# Nanobody design against the PCI domain of a CSN12 homolog

The target is the PCI domain of the protein CSN12 homolog from *Yarrowia lipolytica*.

Target sequence: CTYSYYRGVLSLMDDDVEQAQNWLTQALNQCFYKSTDNQELILLHLIPVQFLMTNQVPSKAVWEKFPRLHTVYHQMLTALLRGDVLSFDKAVTQRRSLFVKKYLYLAVEKMRVFVFEKLFYRVFLAKDKATRITIDDYQAAAKLVGVDVSPDFLEATVSNMIYHDRLKGYISRERHTVVLRAEGA

Starting nanobody, numbered sequentially along the chain: EVQLQASGGGLVQAGGSLRLSCAASGRTFSIIATAWFRQAPGKEREFVTAIFRGTGSTSYTDSVKGRFTISRDNAKNTVYLEMNSLKPEDTAVYYCATTTNPFIIDKLTREDVNYWGQGTQVTVSS

Computed backbone of the complex, before any changes:
């Protein structure tokens, strides 16, 4: 349990999320079942890792068993699932010291791109499921909800979503336009 | 990746017993819980029993309580289902299943399953 946990934390320090998942899952399975404090510490690191690898979030049962994990994560995960970038950023900022001390800040920062994924889907719906949405359209929508991001950031974010099959389409860089498939990925 | 091999099915008379085995291979360290589901002809696949790896806790559907026992052998990465006092209504294809989702801590549903094994036929004659 202890060895596997520290191997997982070392993997997070190296920004190796997949290896962190493997070690932290092993730690959880090796942990004595009555050792709630140890389970909580493992889950503190596993929650963002599991989300990044699988998009899974903790259940109500997990929050009931580990109320301190609820205090740390529930606000930011709720904001993430809503595409609420400002609330997500606020929740992370309020807990920045904890995330830095526990070597979680990089993992949590990686989660931020998924908040934009939810926001972009709302733009897609607001434009009546248009198959062509300009980078300027995304930037304007972000600005309306109080988020000032560069066109380069938005293009990189959409490109990453396409690469990971989270968005079906391509980018016309000449026209600064995202071309979506009809199913609206 | 987890591969599951179910075995031990067969034909048995009512009141008889069978022992099913589910051997896991591959990334077995990721398994959080192992379960048995069954599917009778014309019906949907239904939950029978589960055992959680970390806690060792077990659960059973009401119709099999007291008759079926799930257990595991961690050294062999194998989960067993001992079925006693078998009834014709237990006739089904039995599937072993695993979840690798660490957030499943008390109940396992069909939607929570990540990996399914091949089914093994259990037939209980009257």
């Amino acid at each position: 349990c202890t060895y596997s946990y520290y191997r997982g934390v070392l993997s997070l320090m190296d920004d190796d999320v997949e290896q962190a998942q493997n070690w932290l899952t092993q730690a959880l399975n090796q942990c004595f079942y009555k050792s709630t404090d140890n389970q909580e510490l493992i889950l503190l690191h596993l929650i963002p890792v599991q989300f990044l690898m699988t998009n899974q979030v903790p259940s109500k049962a997990v929050w009931e068993k580990f109320p301190r994990l609820h205090t740390v994560y529930h606000q930011m995960l709720t904001a993430l699932l809503r595409g609420d970038v400002l609330s997500f950023d606020k929740a992370v900022t309020q807990r920045r010291s904890l995330f830095v001390k526990k070597y979680l800040y990089l993992a949590v920062e990686k989660m931020r791109v998924f908040v934009f994924e939810k926001l972009f889907y709302r733009v897609f719906l607001a434009k009546d499921k248009a198959t062509r949405i300009t980078i300027d359209d995304y930037q304007a929508a972000a600005k309306l909800v109080g988020v000032d991001v560069s066109p380069d950031f938005l293009e990189a974010t959409v490109s990453n979503m396409i690469y990971h099959d989270r968005l079906k389409g391509y980018i016309s860089r000449e026209r600064h336009t995202v071309v979506l498939r009809a199913e609206g990925a | 990746e987890v591969q599951l091999q179910a075995s031990g099915g067969g034909l048995v008379q009512a009141g008889g017993s069978l022992r099913l085995s589910c051997a896991a291979s591959g990334r077995t360290f990721s398994i959080i819980a192992t379960a048995w589901f069954r599917q009778a002809p014309g019906k949907e696949r239904e939950f029978v029993t589960a055992i959680f790896r970390g806690t060792g806790s077990t659960s059973y559907t009401d119709s099999v309580k007291g008759r079926f026992t799930i257990s595991r052998d961690n050294a062999k990465n194998t989960v067993y289902l001992e079925m006693n006092s078998l009834k014709p209504e237990d006739t089904a294809v039995y599937y072993c299943a695993t979840t690798t989702n660490p957030f499943i801590i008390d109940k396992l549903t069909r939607e929570d399953v990540n990996y399914w094994g091949q089914g093994t036929q259990v037939t209980v004659s009257s």

The structures and binding effects described here all come from computation, and none has been measured.

## CDR1 and the target's Gln21–Asn29 stretch

Trial 1 introduces F29R and S30K into the nanobody's CDR1, and predicted affinity is lower. Phe29 rests against the target's Asn22 and Gln26 and makes a backbone hydrogen bond to Asn29, whereas Arg29 only grazes Asn29. Lys30 gains a hydrogen bond to the target's Gln21, but this apparently does not compensate. Long, charged side chains may suit this uncharged stretch poorly, and the parent sequence is retained.

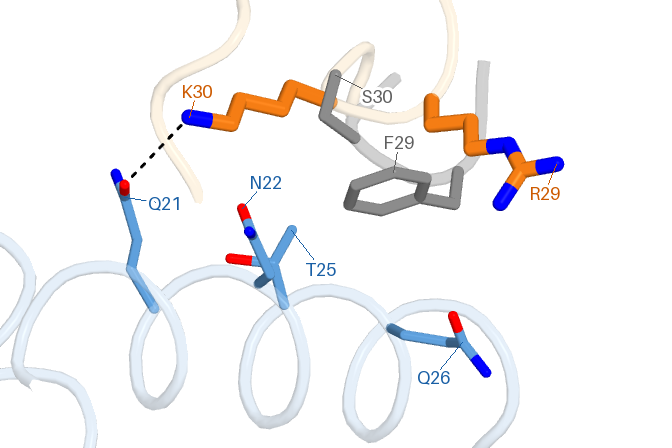
F29R and S30K beside the target's Gln21, Asn22, Thr25 and Gln26, with old side chains in gray, new ones in orange and target residues in blue. Throughout, dashed lines are the polar contacts of just the one model drawn; some don't hold up in repeat predictions, and the text doesn't count them.

Trial 2 combines S30L with F52W in CDR2, and the modelled interaction gets stronger. Ser30 only brushes the target's Thr25 and Asn29, while the larger leucine settles against Thr25, whose methyl group offers a nonpolar surface. Neither Phe52 nor Trp52 holds a steady contact with the target. Leucine is therefore the likelier contributor, although the mutations are not tested separately. Both enter the parent sequence.

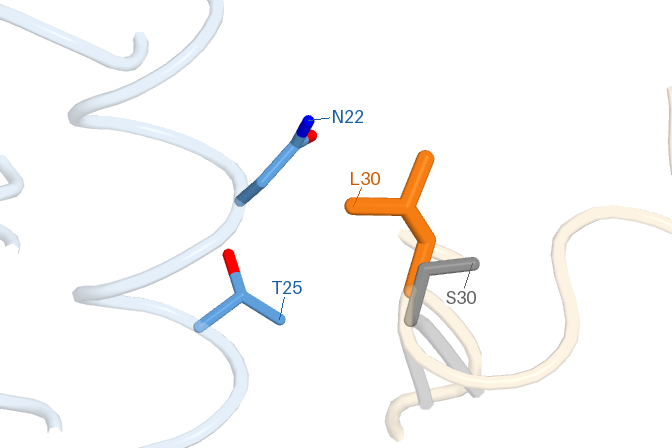
S30L near the target's Asn22 and Thr25.

## CDR3 and the patch around Leu46, Ile47 and Gln50

With G54T in CDR2 and F103L in CDR3, trial 3 gives much lower predicted affinity. In the parent sequence, Phe103 lies against the target's Ile47, Gln50, Gln56, Val57, Pro58 and Val62, and its backbone hydrogen-bonds to Ser59. Gly54 only skims the target's Asn29 and Cys31. The variant cannot be placed reliably, so its contacts are unknown. Leucine plausibly fails to fill the space occupied by the broad aromatic ring, and the pair is discarded.

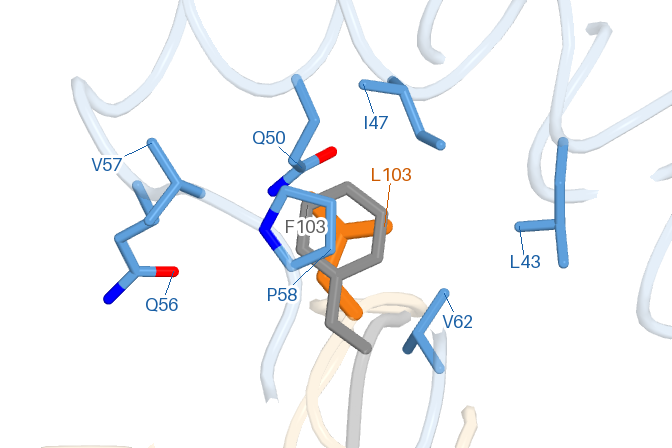
F103L among the target's Leu43, Ile47, Gln50, Gln56, Val57, Pro58 and Val62.

In trial 4, P102L and D106N cause the modelled interface to deteriorate sharply. The nanobody's Pro102 sits against the target's Leu46 and Gln50, while Asp106 has only a glancing contact with Ala61. Again no dependable binding arrangement emerges. Proline restricts the backbone and may hold the neighbouring Phe103 in position, though removing the charge at 106 could also matter. Neither mutation is kept.

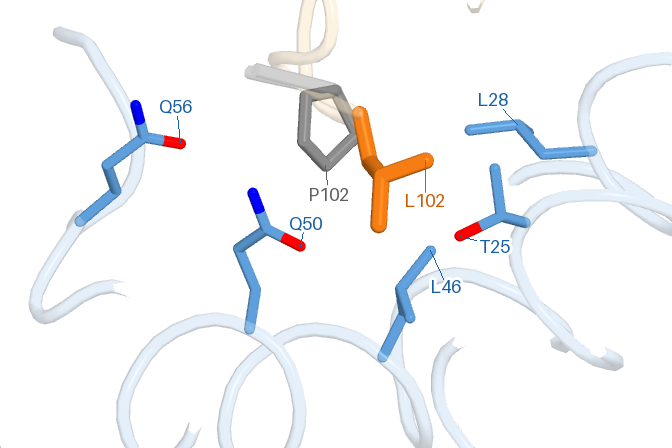
P102L with the target's Thr25, Leu28, Leu46, Gln50 and Gln56.

Trial 5 pairs P102I with K107R, and the modelled interaction becomes far weaker. Ile102 preserves proline's contacts with the target's Leu46 and Gln50 and also reaches Leu28, and the nanobody's Thr100 gains a backbone hydrogen bond to Gln50. Position 107 makes no lasting contact with either side chain. Elsewhere, however, the nanobody's Leu30 loses its packing on Thr25, and Arg53 its packing on Asn29. A bulkier residue at 102 may shift the whole binder, so that local gains cost contacts in other loops. The parent sequence stands.

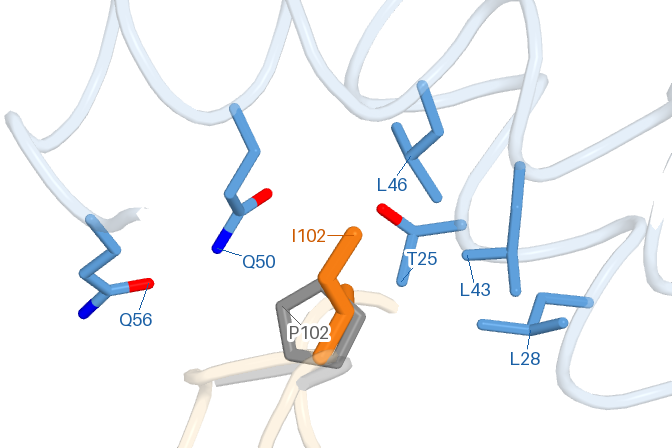
P102I with the target's Thr25, Leu28, Leu43, Leu46, Gln50 and Gln56.

Predicted affinity is far lower in trial 6, which makes I32A and F103L. The nanobody's Ile32 lightly touches the target's Thr25, Leu28 and Asn29, and the variant has no reliable placement. F103L has now accompanied a large loss with different partner mutations, which points toward the missing ring without excluding a cost from I32A. Both are dropped.

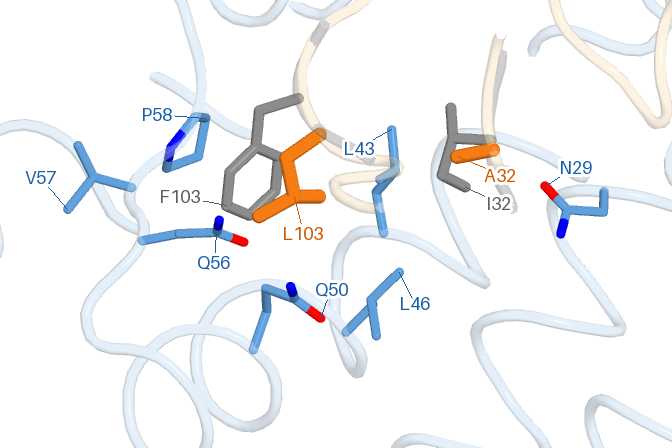
F103L and I32A with the target's Asn29, Leu43, Leu46, Gln50, Gln56, Val57 and Pro58.

## Contacts with Asn29, Tyr33 and Gln56

Trial 7, with L30M and G54V, leaves predicted affinity essentially unchanged. Methionine covers the target's Thr25 as leucine does. Val54 adds packing against the target's Asn29 and Tyr33, but the adjacent nanobody residue Arg53 loses its hold on Asn29, so gain and loss may cancel. Tolerance of valine here also suggests that the similarly shaped Thr54 was not the main problem in trial 3. The parent sequence stays as it is.

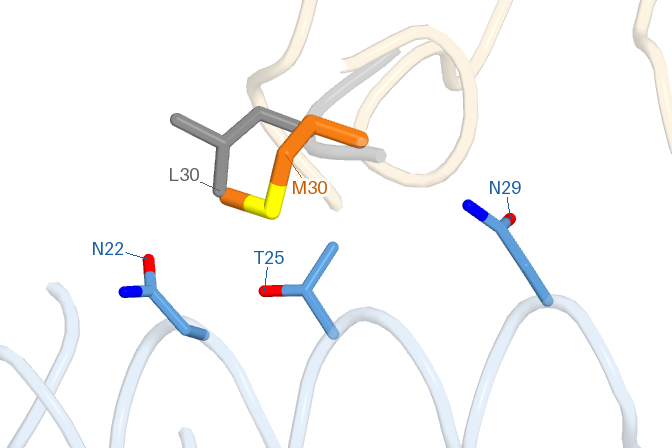
L30M near the target's Asn22, Thr25 and Asn29.

Trial 8 brings T55S in CDR2 together with N101T in CDR3, and the modelled interface deteriorates severely. Ser55 still meets the target's Tyr33. Thr101 keeps asparagine's packing against the target's Gln56 and even adds a hydrogen bond to it. These contacts do not explain the loss, and the mutations are not retained.

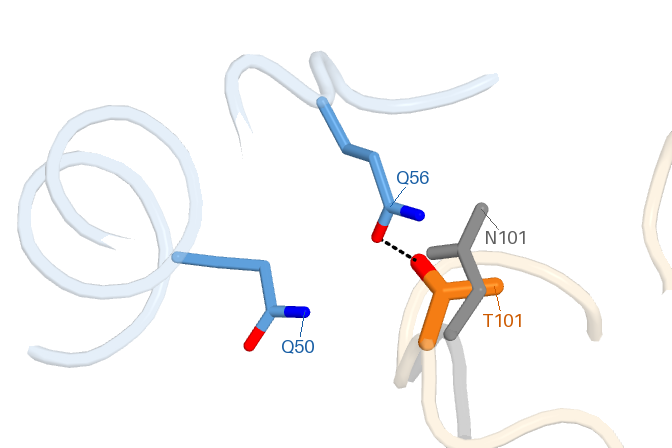
N101T beside the target's Gln50 and Gln56.

F29P and N101S, in trial 9, make the modelled interaction much weaker. No trustworthy pose is found to compare with the parent sequence, where Phe29 engages the target's Asn22, Gln26 and Asn29, and Asn101 lies against Gln56. Proline lacks a backbone NH and could distort CDR1, while serine has less reach than asparagine. Either might be responsible, and both are set aside.

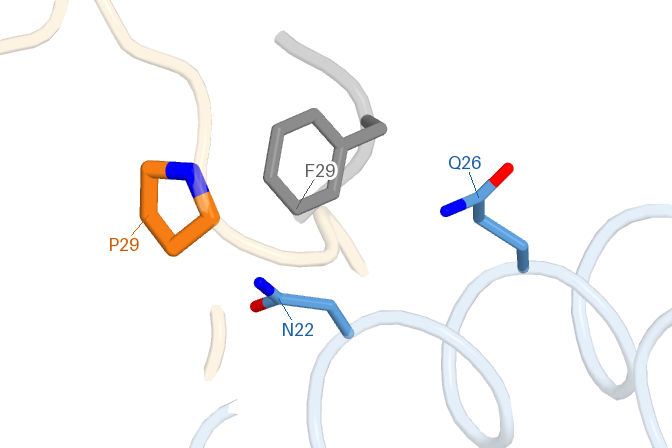
F29P near the target's Asn22 and Gln26, with the variant laid onto the earlier design's pose.

## The edges of the interface, from Thr25 to Lys65

Trial 10 tests I32L and I105N, and predicted affinity is sharply lower. The nanobody's Ile105 normally packs against the target's Ala61, Val62 and Lys65, whose side chain has a long hydrocarbon stem. A polar asparagine would probably suit that surface poorly. The variant has no dependable pose, however, and reshaping the lightly contacting Ile32 may contribute. The parent sequence is kept.

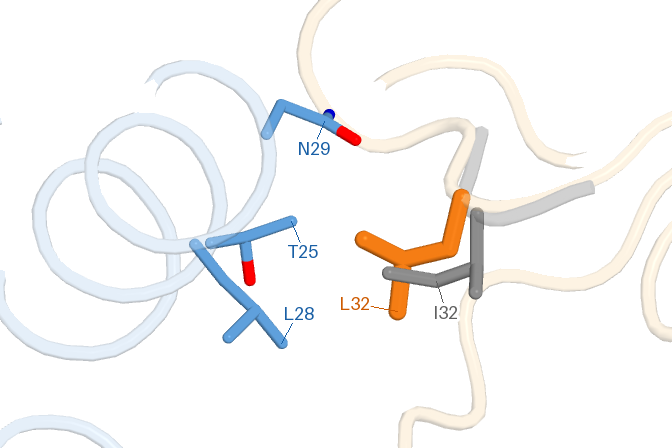
I32L beside the target's Thr25, Leu28 and Asn29.

The modelled interaction holds about level in trial 11, with I31M and T55N. The nanobody's residue 31 hydrogen-bonds to the target's Asn29 through its backbone, which methionine does as readily as isoleucine. Asn55 takes over threonine's contact with the target's Tyr33. Both positions seem to allow some variation, but neither mutation is adopted.

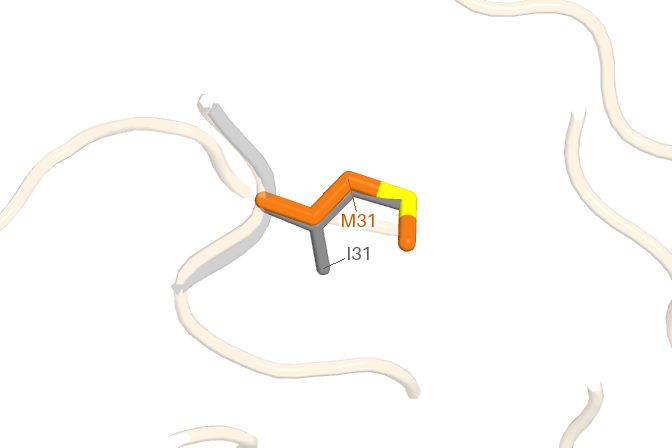
I31M, with no target residue close enough to be drawn.

## The CDR3 tip at Gln50 and Gln56

Trial 12 makes N101D and F103Y, and the modelled interaction gets far weaker. Tyr103 reproduces the contacts of phenylalanine, and Asp101 adds a hydrogen bond while still packing against the target's Gln56. The one visible loss is between the nanobody's Ile105 and the target's Lys65, which hardly accounts for so large an effect. Partly burying a new charge or hydroxyl group could be costly. The pair goes no further.

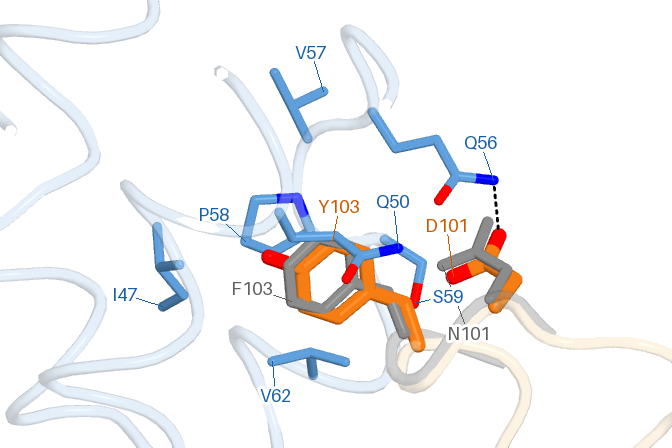
F103Y and N101D with the target's Ile47, Gln50, Gln56, Val57, Pro58, Ser59 and Val62.

With N101T and P102H in trial 13, the modelled interface deteriorates greatly. The variant cannot be positioned with confidence. Histidine puts a larger, polar ring where proline meets the target's Leu46 and Gln50, and N101T already featured in the loss in trial 8. Every replacement at 101 or 102 has accompanied a large decline, although always alongside another mutation. The parent sequence remains in place.

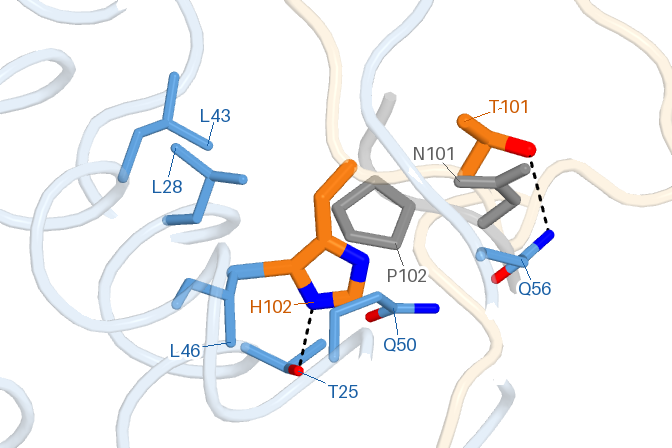
P102H and N101T with the target's Thr25, Leu28, Leu43, Leu46, Gln50 and Gln56.

## Around Asn22, Thr25 and Asn29

In trial 14, G54S and I104A yield lower predicted affinity. Ser54 packs against the target's Asn29, which glycine only skims, and the nanobody's Leu30 gains contact with Asn22. Neither Ile104 nor Ala104 touches the target steadily. The contacts offer no reason for the decline, though Ile104 might support CDR3 from within the nanobody. Neither mutation is carried forward.

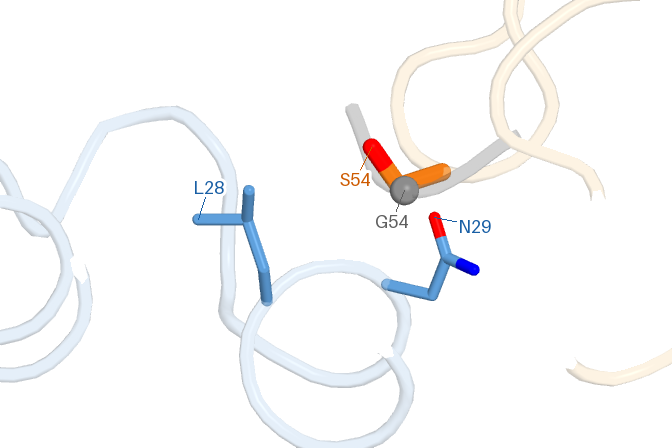
G54S beside the target's Leu28 and Asn29.

Trial 15 combines F29I with L30F, and the modelled interface improves. Ile29 gives up phenylalanine's packing against the target's Asn22 and Gln26 but, unlike Arg29 in trial 1, preserves the backbone hydrogen bond to Asn29. Phe30 extends beyond leucine's contact with Thr25 to cover Gln21 and Asn22 as well. The flat ring may fit this helical surface better from position 30 than from 29, although neither mutation is isolated. Both join the parent sequence.

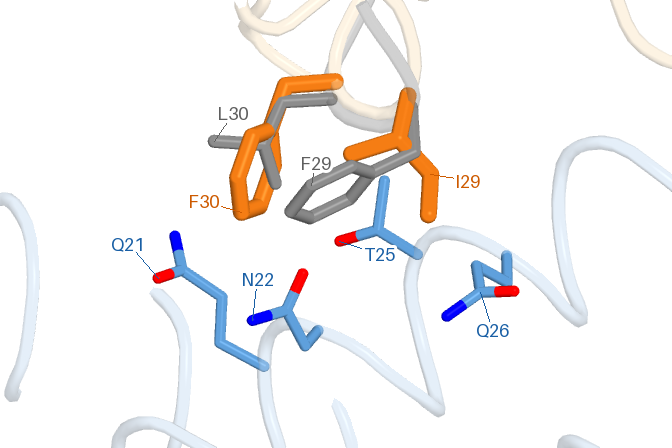
F29I and L30F with the target's Gln21, Asn22, Thr25 and Gln26.

## What the target wants from a binder

The best design overall comes from trial 15 and differs from the start by F29I, S30F and F52W. Its predicted affinity is higher than the starting nanobody's, and its modelled interface is moderately confident.

Final sequence: EVQLQASGGGLVQAGGSLRLSCAASGRTIFIIATAWFRQAPGKEREFVTAIWRGTGSTSYTDSVKGRFTISRDNAKNTVYLEMNSLKPEDTAVYYCATTTNPFIIDKLTREDVNYWGQGTQVTVSS

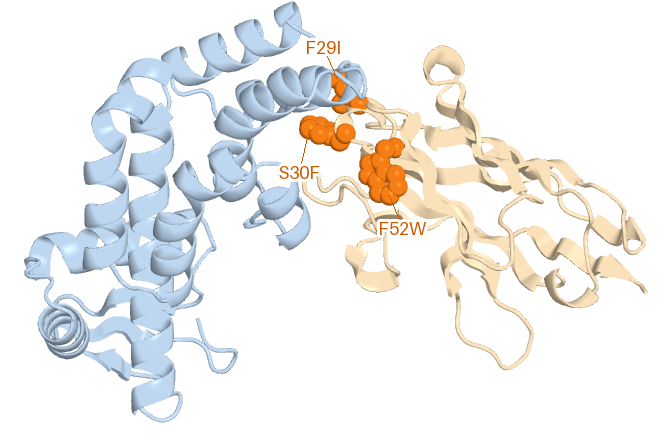
The whole final complex, with the target in pale blue, the binder in pale orange and side chains that differ from the start as orange spheres.

The predictions favor keeping the nanobody's CDR3 tip intact. This means Asn101 against the target's Gln56, compact Pro102 against Leu46 and Gln50, Phe103 in the patch bordered by Ile47, Val57, Pro58 and Val62, and nonpolar Ile105 over Ala61, Val62 and Lys65. Variants altering these residues all fare much worse in the models, even when they add a hydrogen bond.

In CDR1, the predictions favor a large hydrophobic side chain at 30 over the target's Gln21, Asn22 and Thr25, with Phe30 beside Ile29 the best combination tried. Backbone hydrogen bonds from positions 29 and 31 to the target's Asn29 are worth preserving. In CDR2, Arg53 meets Asn29 and a small polar residue at 55, threonine or asparagine, meets Tyr33.

Since every mutation is tested in a pair, the cautions are inferences. The predictions argue against positive charges together at 29 and 30, proline at 29, trimming Ile104, replacing Asn101, bulkier residues at 102, leucine or tyrosine at 103, and a polar residue at 105.